Biochemist: Which surface does this antibody Fv cover on its target, the KH-like domain of the GTPase Der from Polaromonas sp.?

The target is: RKMSTPVLTRLLLEAVQFQQPQRSGMFRPKMRYAHQGGMNPPIIIIHGNSLEHVTEAYKRYLEGRFRKEFDLVGTPMRIQMKSSH

The starting Fv is: VH: EVQLVQSGAEVKKPGASVKVSCKASGYTLTDYIIHWVRQAPGQGLEWIGGIDPAFGGTKYRQKFQGRVTMTADTSTSTVYMELSSLRSEDTAVYYCARRPPPGSSPAANFALDVWGQGTLVTVSS VL: DVQVTQSPSSLSASVGDRVTITCRSSQSLYDDYELRVLSWYLHKPGKAPQLLIYEVSKRASGVPDRFSGSGSGTDFTLTISSLQPEDFATYYCMQSLVLPYTFGQGTKVEIK

Predicted complex (target, then binder):
């Protein structure tokens, strides 16, 4: 399934507004945008700051949200975090 | 078919609480974000907050923070909005509405496609 | 928060007239990724609001083609090409770029 950057980014930002990632000490994960990085399996690439500090539990929350939004329940899907400075 | 059916009208005294229900039928509640919007007499539409029924996450407009609680009961396909410390200016019709996921049919990306019939809450001394 | 402002607050028109309602947002409703997140609703007394237009210009299912939306950036327009008796209502725009969602104050369309 093809998932456009505008739609993925809006869904990401909405998901964060409903449930914020946990702070890690002085680090505040900030998610800026998302795009599709692959189709078989679907890969969603999230760009932002301090994303290496995002918990696995939060990644599973985002995966669950995206699966439901794109009707991918039961489909292997991966989220990759790309942190910038 | 697809419906959001709300609980009936309520009359409350200042300082009381009200809990309005919104029952989804014809679709799976947890697939859609549910938002609450109100309209006071002579006023426009005002967003109150929203709930993600799948994960329980909520977001409230700042002016309602501390007075509003939204919950979901997936076993009955129902969401609730409870507003406490009621004031006369809370007199309004309260609506629930759903935000469809992208790719839903019919499409309505990032809009509110189906609304409940509304619940009049009257706060009077 | 993003604010949206409608104009006019009210108008009177005859059946068959072309009606135009504008909505102006306090910031661009396009992000760096060109997402369009403005919708229009029709609201009649005693009824639930009805979605007319989503994503600026897309008609919701079942909405007559006399309703159209346009705009970009901060300026958006709802047009009713030939007003019908059932179009007497109050119209609202809503931005959904970011929570809290915000509505314009409404435009009441009265038929002469």
């Amino acid at each position: 399934r093809k998932m456009s950057t505008p739609v993925l980014t809006r869904l990401l930002l909405e998901a964060v507004q409903f449930q914020q990632p946990q702070r890690s000490g002085m680090f505040r994960p900030k998610m800026r945008y998302a795009h599709q990085g692959g189709m078989n399996p679907p890969i969603i690439i999230i760009h932002g700051n301090s994303l290496e500090h995002v918990t696995e539990a939060y990644k599973r929350y985002l995966e669950g949200r995206f699966r439901k939004e794109f009707d991918l329940v039961g489909t292997p899907m991966r989220i990759q975090m790309k942190s910038s400075h | 078919e697809v419906q959001l059916v709300q609980s009936g009208a309520e009359v409350k005294k200042p300082g009381a609480s009200v809990k309005v229900s919104c029952k989804a039928s014809g679709y799976t509640l947890t697939d859609y974000i549910i938002h609450w919007v109100r309209q006071a007499p002579g006023q426009g539409l005002e967003w109150i907050g929203g709930i993600d029924p799948a994960f329980g996450g909520t977001k409230y407009r700042q002016k309602f923070q501390g007075r509003v609680t939204m919950t979901a009961d997936t076993s009955t396909s129902t969401v609730y909005m409870e507003l406490s410390s009621l004031r006369s200016e809370d007199t309004a019709v309260y609506y629930c509405a759903r935000r469809p996921p992208p790719g839903s049919s019919p499409a309505a990306n990032f809009a509110l496609d189906v609304w409940g019939q509304g619940t009049l809450v009257t706060v009077s001394s | 928060d993003v604010q949206v402002t409608q104009s006019p607050s009210s108008l009177s028109a005859s059946v068959g007239d072309r009606v135009t309602i504008t909505c102006r947002s306090s910031q661009s409703l396009y992000d760096d990724y060109e997402l369009r997140v403005l919708s229009w609703y029709l609201h009649k007394p005693g009824k639930a609001p009805q979605l007319l237009i989503y994503e600026v210009s897309k008609r919701a299912s079942g909405v007559p083609d006399r309703f159209s939306g346009s705009g970009s950036g901060t300026d958006f327009t709802l047009t009713i090409s030939s007003l019908q008796p059932e179009d007497f209502a109050t119209y609202y725009c809503m931005q959904s770029l970011v929570l809290p969602y915000t509505f314009g104050q409404g435009t009441k369309v009265e038929i002469k």

Structural biologist: It covers mainly two helical stretches, one bearing Arg10, Glu14 and Phe18, the other Tyr61, Arg65, Lys68 and Glu69. Numbering runs sequentially along each chain, without an antibody scheme. All structures and outcomes here are computed, so the verdicts reflect predicted interface scores and no measured affinity.

Biochemist: What comes of changing VH arginine 99 to lysine, VL aspartate 31 to tyrosine and VL serine 96 to tyrosine?

Structural biologist: The mutant scores level with the start, which remains the baseline. In CDR-H3, Arg99 forms salt bridges with target Glu14 and Glu69, whereas lysine keeps only the first. VL Tyr96 loses serine's backbone hydrogen bond to target Arg10, and VL Tyr31 finds no steady partner. The pose shifts, and a new salt bridge from VH Asp31 to target Lys68 may compensate.

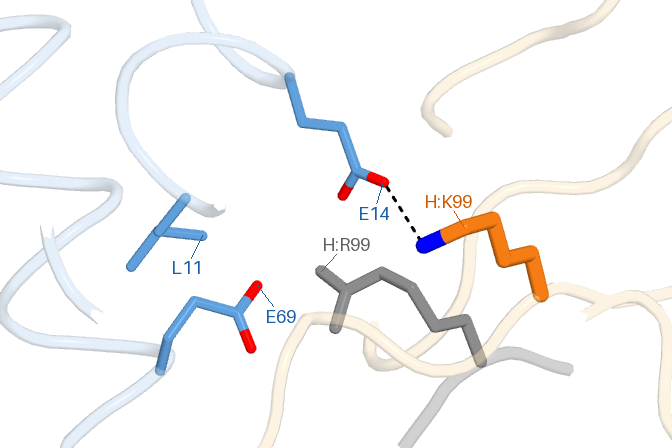
VH arginine 99 to lysine near target Glu14 and Glu69, with the old side chain gray, the new one orange and target residues blue. Only one of the repeated predictions is pictured each time, with dashes for its possible hydrogen bonds; the text goes by what most predictions agree on, which may be fewer bonds.

Biochemist: And VH proline 102 to alanine, serine 104 to valine and proline 106 to glycine?

Structural biologist: These CDR-H3 changes are predicted to improve binding, and all enter the baseline. Pro102 rests against target Val7, Leu11 and Glu69; alanine keeps Leu11 and makes a backbone hydrogen bond to Glu69. VH Val104 only grazes that glutamate, and position 106 has no lasting contact. Freeing a backbone NH, which proline lacks, plausibly helps, though no change is isolated.

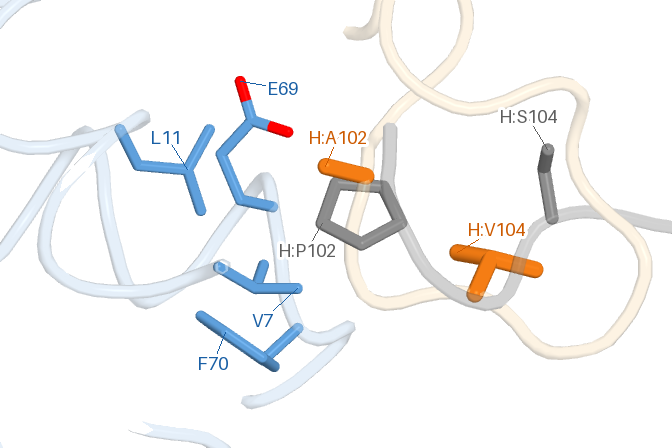
VH proline 102 to alanine and serine 104 to valine, with target Val7, Leu11, Glu69 and Phe70.

Biochemist: What about VH phenylalanine 55 to tyrosine, VH alanine 102 to glutamine and VL leucine 38 to phenylalanine?

Structural biologist: The score hardly moves, so the baseline stays. VH Gln102 retains backbone bonding to target Glu69 and trades Leu11 for Val7 and Phe70. In CDR-H2, Tyr55 keeps target Tyr61 and Arg65 but loses Gln-free packing against Gly64. Neither residue at VL 38 engages the target.

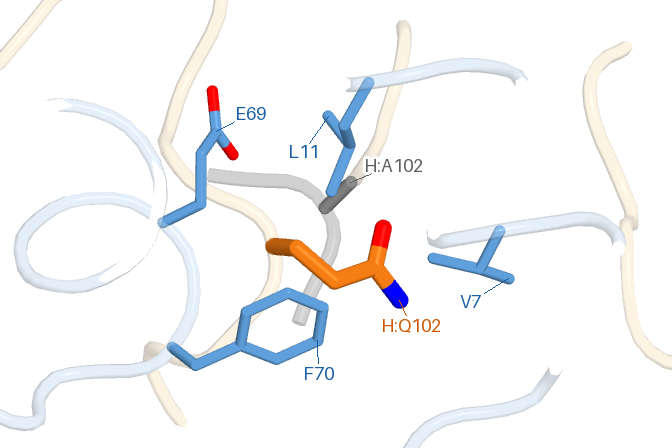
VH alanine 102 to glutamine, with target Val7, Leu11, Glu69 and Phe70.

Biochemist: How do VH isoleucine 33 to leucine, VH phenylalanine 55 to glutamate and VL leucine 35 to tryptophan fare?

Structural biologist: That mutant is far inferior by the score and is dropped. VH Phe55 spreads over target Tyr61, Gly64 and Arg65, while glutamate holds only Tyr61. In CDR-L1, Trp35 keeps target Pro6 but loses Arg10. In CDR-H1, Leu33 keeps target Phe18 and adds Arg65. Replacing a packed ring with a charge is probably costly, but the other changes may share the blame.

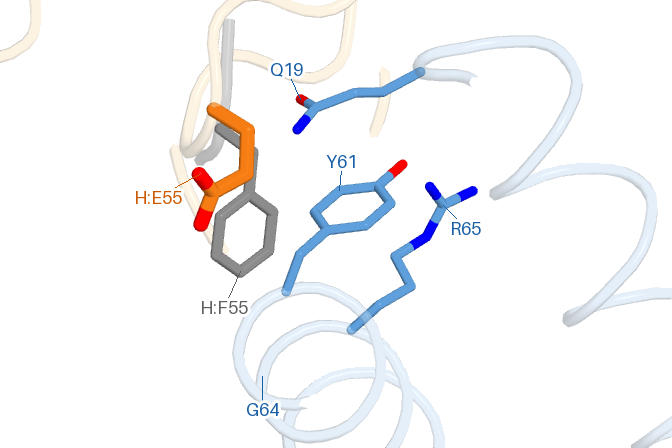
VH phenylalanine 55 to glutamate, with target Tyr61, Gly64 and Arg65.

Biochemist: Take VH glycine 57 to tryptophan, lysine 59 to leucine and valine 104 to serine, with VL tyrosine 101 to leucine.

Structural biologist: Predicted binding is about the same, and none is kept. VH Trp57 gains target Tyr61 and Arg65, VH Leu59 adds Gln17 to Phe18, and VH 104 still skims Glu69. Perhaps offsetting this, VL Leu101 lacks the hydroxyl that bonds to target Glu14, and VH Asp52 loses its salt bridge with Arg65.

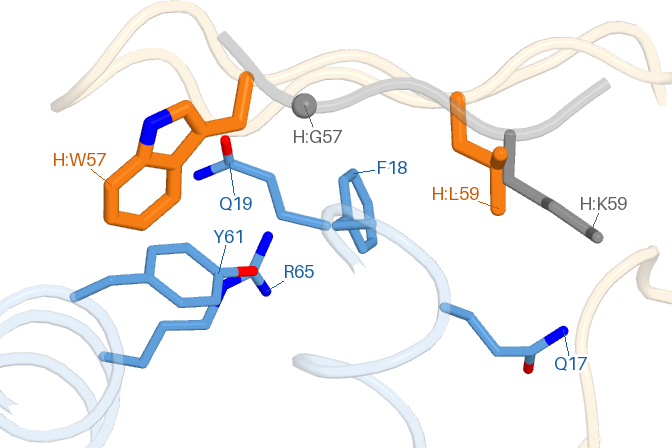
VH glycine 57 to tryptophan and lysine 59 to leucine, with target Gln17, Phe18, Tyr61 and Arg65.

Biochemist: What of VH lysine 59 to serine with VL aspartate 31 to leucine?

Structural biologist: The pair is superior by the score and joins the baseline. In CDR-H2, serine meets target Phe18 just as lysine does, and in CDR-L1, Leu31 brushes target Pro6 where aspartate has no steady contact. VL Tyr101 even loses its hydrogen bond to target Glu14. Two charges disappear, but the contacts don't explain the gain.

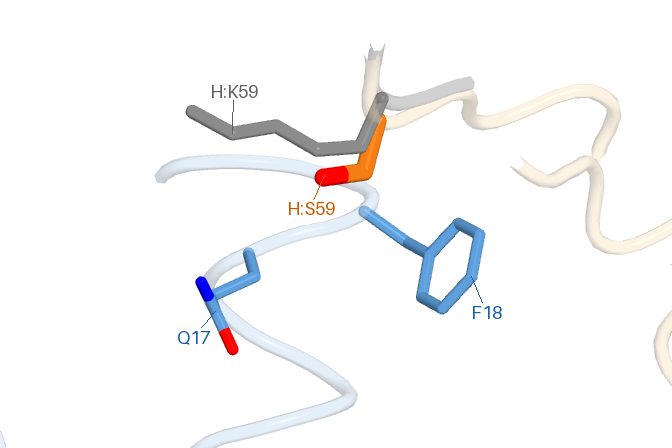
VH lysine 59 to serine, with target Gln17 and Phe18.

Biochemist: And VH proline 101 to leucine, with VL leucine 31 to aspartate, leucine 97 to tryptophan and valine 98 to glutamate?

Structural biologist: It roughly ties, leaving the baseline alone. Either residue at VH 101 lies against target Glu69. In CDR-L3, Trp97 turns a glancing contact with target Arg10 into packing and a backbone hydrogen bond, while Glu98 loses a faint touch on Gln17. VL Asp31 merely skims target Pro6 and Arg10.

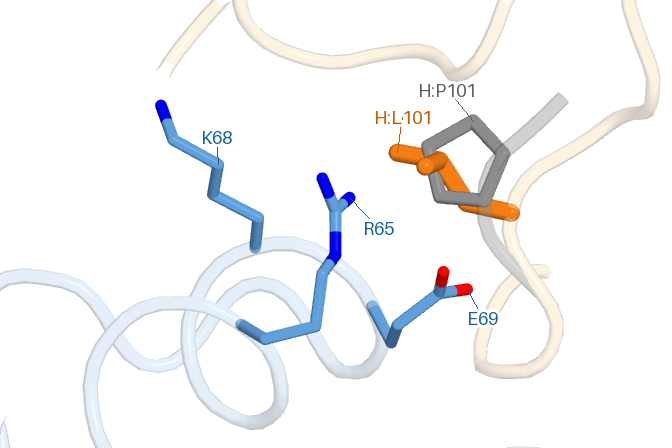
VH proline 101 to leucine, with target Arg65, Lys68 and Glu69.

Biochemist: How about VH serine 59 to lysine, VH proline 101 to leucine and VL tyrosine 33 to aspartate?

Structural biologist: No real difference is predicted, and nothing carries forward. VH 59 and 101 keep target Phe18 and Glu69 respectively, and VL 33 has no stable partner either way. VH Asp52 loses salt bridges to target Arg65 and Lys68, but VH Asp31 picks up both residues, possibly an even trade.

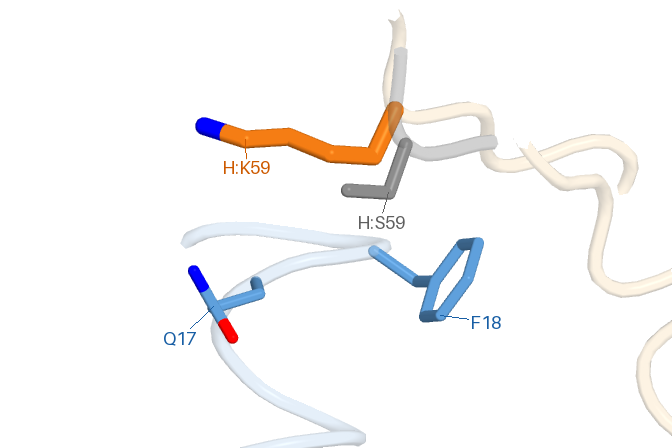
VH serine 59 to lysine, with target Gln17 and Phe18.

Biochemist: Suppose VH serine 59 to lysine comes with VL valine 37 to serine and leucine 97 to tryptophan.

Structural biologist: This is predicted to impair binding, so the baseline holds. VH Lys59 still meets target Phe18, but neighboring Thr58 loses its backbone-to-backbone hydrogen bond with that residue. VL Ser37, like valine, hardly reaches target Arg10, and VL Trp97 makes a backbone bond to Arg10 without packing against it. No single culprit emerges.

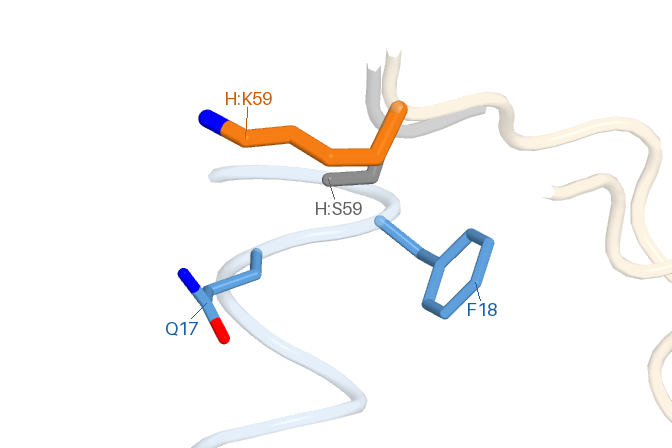
Target Gln17 and Phe18 beside the change of VH serine 59 to lysine.

Biochemist: And VH serine 59 to lysine and proline 101 to leucine, with VL leucine 97 to tryptophan?

Structural biologist: By the score it is inferior, and it is set aside. The VH positions keep target Phe18 and Glu69, and VL Trp97 again gains only the backbone bond to Arg10. Elsewhere, VH Phe55 leaves target Gly64 and VH Asp52 leaves Lys68, though other contacts form nearby, so the cause is unclear.

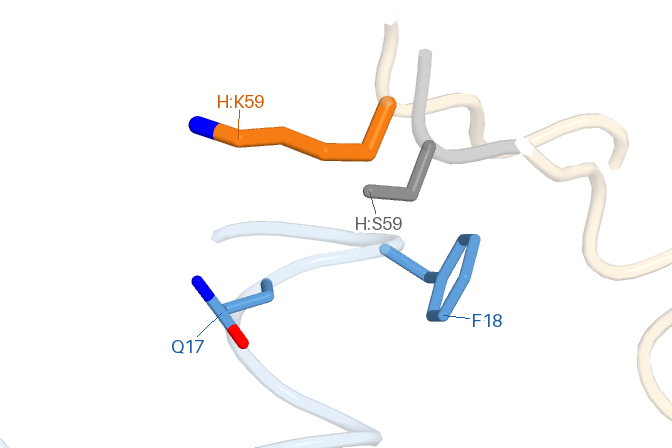
VH serine 59 to lysine, shown against target Gln17 and Phe18.

Biochemist: What follows from VH serine 59 to lysine, VH alanine 102 to leucine and VL valine 37 to alanine?

Structural biologist: An essentially unchanged score, and the same baseline. VH Lys59 adds target Gln17, while VL Ala37 slips away from Arg10. VH Leu102 loses target Leu11 yet preserves backbone bonding to Glu69. Alanine, glutamine and leucine all do so, suggesting that the backbone matters more than the side chain here.

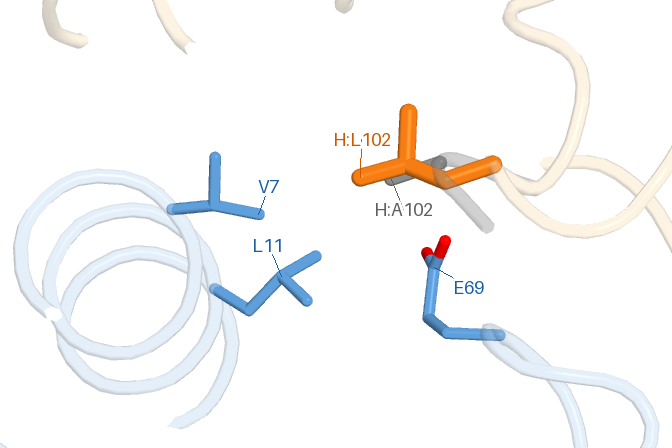
VH alanine 102 to leucine, with target Val7, Leu11 and Glu69.

Biochemist: Consider VH proline 101 to leucine with VL leucine 31 to aspartate, valine 37 to serine and leucine 97 to tryptophan.

Structural biologist: The prediction is impaired binding, so these are discarded. VH Leu101 keeps target Glu69, and VL Asp31 loses the light touch on Pro6. At target Arg10, VL Ser37 stays marginal and Trp97 adds just its backbone bond. Both mutants with VL Ser37 are inferior, hinting that a polar group fits poorly, though its contacts don't show why.

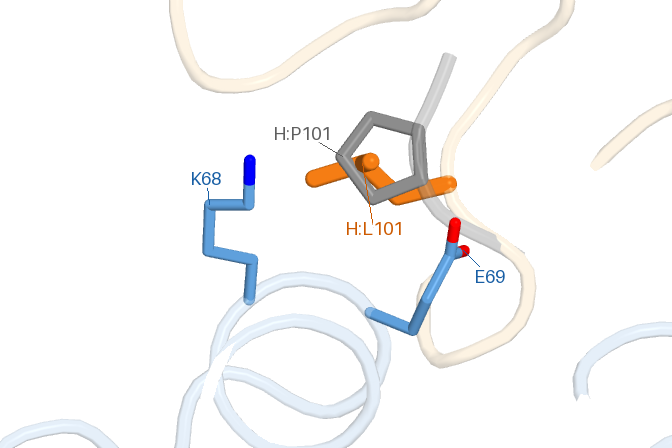
VH proline 101 to leucine, with target Lys68 and Glu69.

Biochemist: What about VH isoleucine 33 to tyrosine, proline 101 to leucine and alanine 107 to glycine, with VL leucine 97 to tryptophan?

Structural biologist: This mutant is slightly superior by the score and becomes the baseline. Where VH Ile33 meets only target Phe18, tyrosine spans Glu14, Phe18 and Arg65 and hydrogen-bonds to the arginine. A ring with a polar tip seems suited to that mixed patch, though it can't take sole credit. VL Trp97 both packs against and bonds to target Arg10, VH Leu101 keeps Glu69, and VH 107 remains out of steady contact.

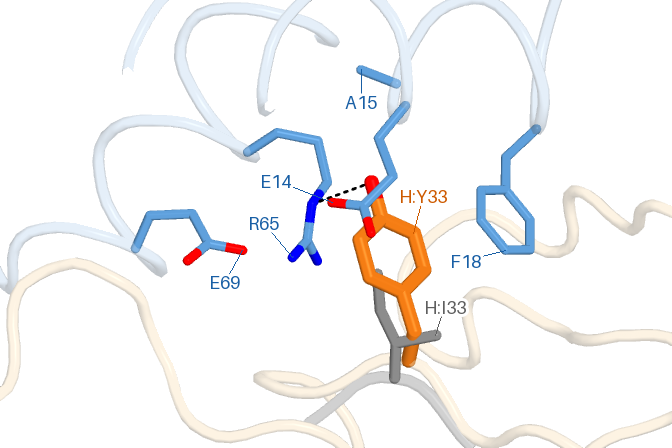
VH isoleucine 33 to tyrosine, with target Glu14, Phe18 and Arg65.

Biochemist: And VH phenylalanine 55 to tyrosine, with VL leucine 31 to glutamate and tryptophan 97 to leucine?

Structural biologist: It scores on a par with the baseline, which stands. VH Tyr55 keeps target Tyr61 and Arg65 but gives up Gly64 and Lys68. VL Glu31 loses target Thr9, and VL Leu97 scarcely reaches Arg10. New packing of VL Tyr30 and Asp32 against target Pro6 may make up the difference.

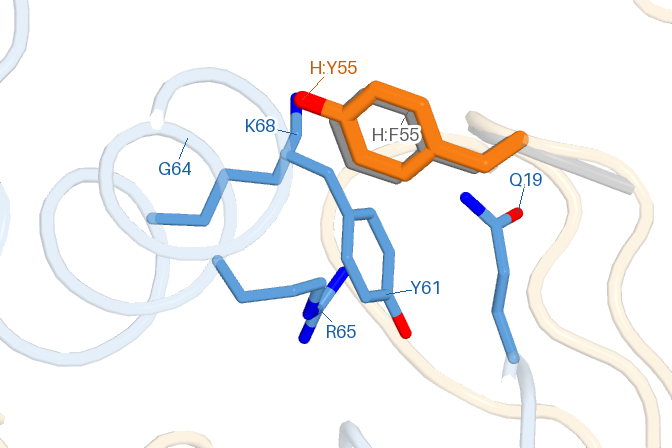
VH phenylalanine 55 to tyrosine, with target Tyr61, Gly64, Arg65 and Lys68.

Biochemist: How does VH serine 59 to lysine do alongside VL tyrosine 33 to aspartate?

Structural biologist: Predicted binding holds steady, and neither is adopted. VL Asp33 gains target Pro6, which tyrosine misses. VH Lys59 keeps target Phe18, while VH Thr58 loses its backbone bond there. Lysine thus carries no obvious penalty in this setting.

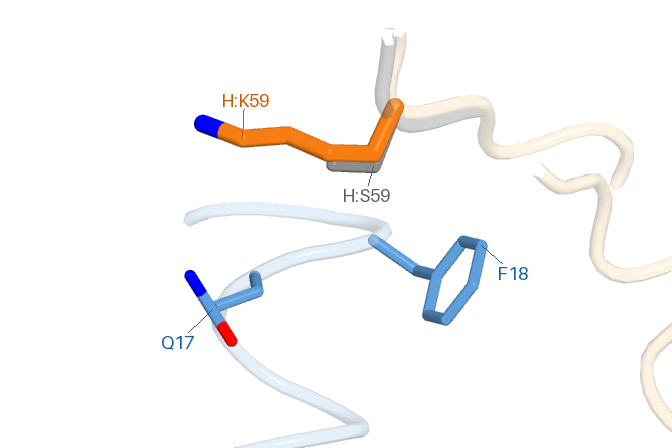
The change of VH serine 59 to lysine, next to target Gln17 and Phe18.

Biochemist: What of VL tyrosine 33 to aspartate, glutamate 34 to glycine, valine 56 to alanine and valine 98 to glutamate?

Structural biologist: They are neutral by the score, so the baseline is retained. VL Asp33 settles against target Pro6 as Gly34 loses a slight contact with it. VL 98 still grazes target Gln17, and position 56, in CDR-L2, has no steady partner. These peripheral sites appear tolerant.

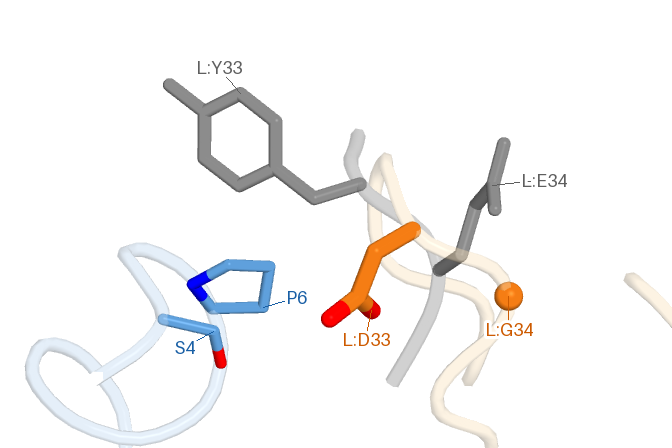
VL tyrosine 33 to aspartate and glutamate 34 to glycine near target Ser4 and Pro6, with the old binder laid onto the new pose.

Biochemist: Which design is best overall?

Structural biologist: The one combining VH Tyr33, Ser59, Leu101, Ala102, Val104, Gly106 and Gly107 with VL Leu31 and Trp97. It is far superior to the start by the score, with a confidently predicted interface.

Its sequence is: VH: EVQLVQSGAEVKKPGASVKVSCKASGYTLTDYYIHWVRQAPGQGLEWIGGIDPAFGGTSYRQKFQGRVTMTADTSTSTVYMELSSLRSEDTAVYYCARRPLAGVSGGANFALDVWGQGTLVTVSS VL: DVQVTQSPSSLSASVGDRVTITCRSSQSLYLDYELRVLSWYLHKPGKAPQLLIYEVSKRASGVPDRFSGSGSGTDFTLTISSLQPEDFATYYCMQSWVLPYTFGQGTKVEIK

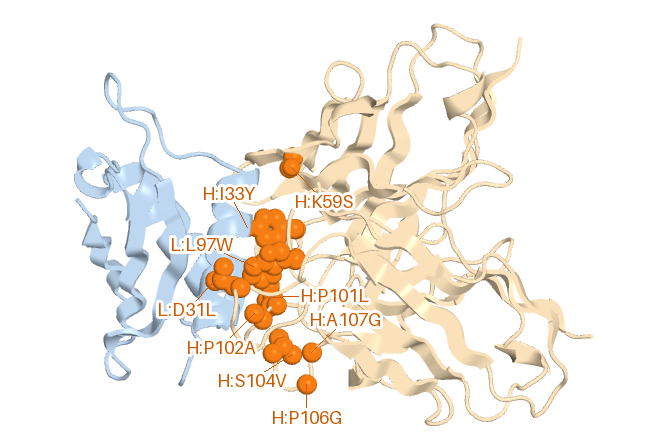
The whole final complex, with the target pale blue, the binder pale orange and side chains that differ from the start as orange spheres.

Biochemist: So what does this target want from a binder?

Structural biologist: The predictions favor aromatic rings around target Arg65: tyrosine at VH 33, and phenylalanine or tyrosine at VH 55. Complementary charges surround them, pairing VH Asp31 with target Lys68, VH Asp52 with Arg65, and VH Arg99 with Glu14 and Glu69. They also favor a non-proline residue at VH 102, whose backbone bonds to target Glu69, as does that of VH Gly103.

Along the other helix, the modelled interface uses hydrophobic side chains: VH Phe110 and VL Leu35 around target Val7 and Arg10, and VL Leu99 against Gln17 and Phe18. CDR-L3 adds hydrogen bonds to target Arg10, although tryptophan at VL 97 seems optional.

The predictions argue most against combining VH Glu55, VH Leu33 and VL Trp35, and also against VL Ser37 or VH Lys59 alongside VL Trp97 when VH 33 is isoleucine. Since every mutant carries several changes, these preferences are firmer for combinations than for single residues.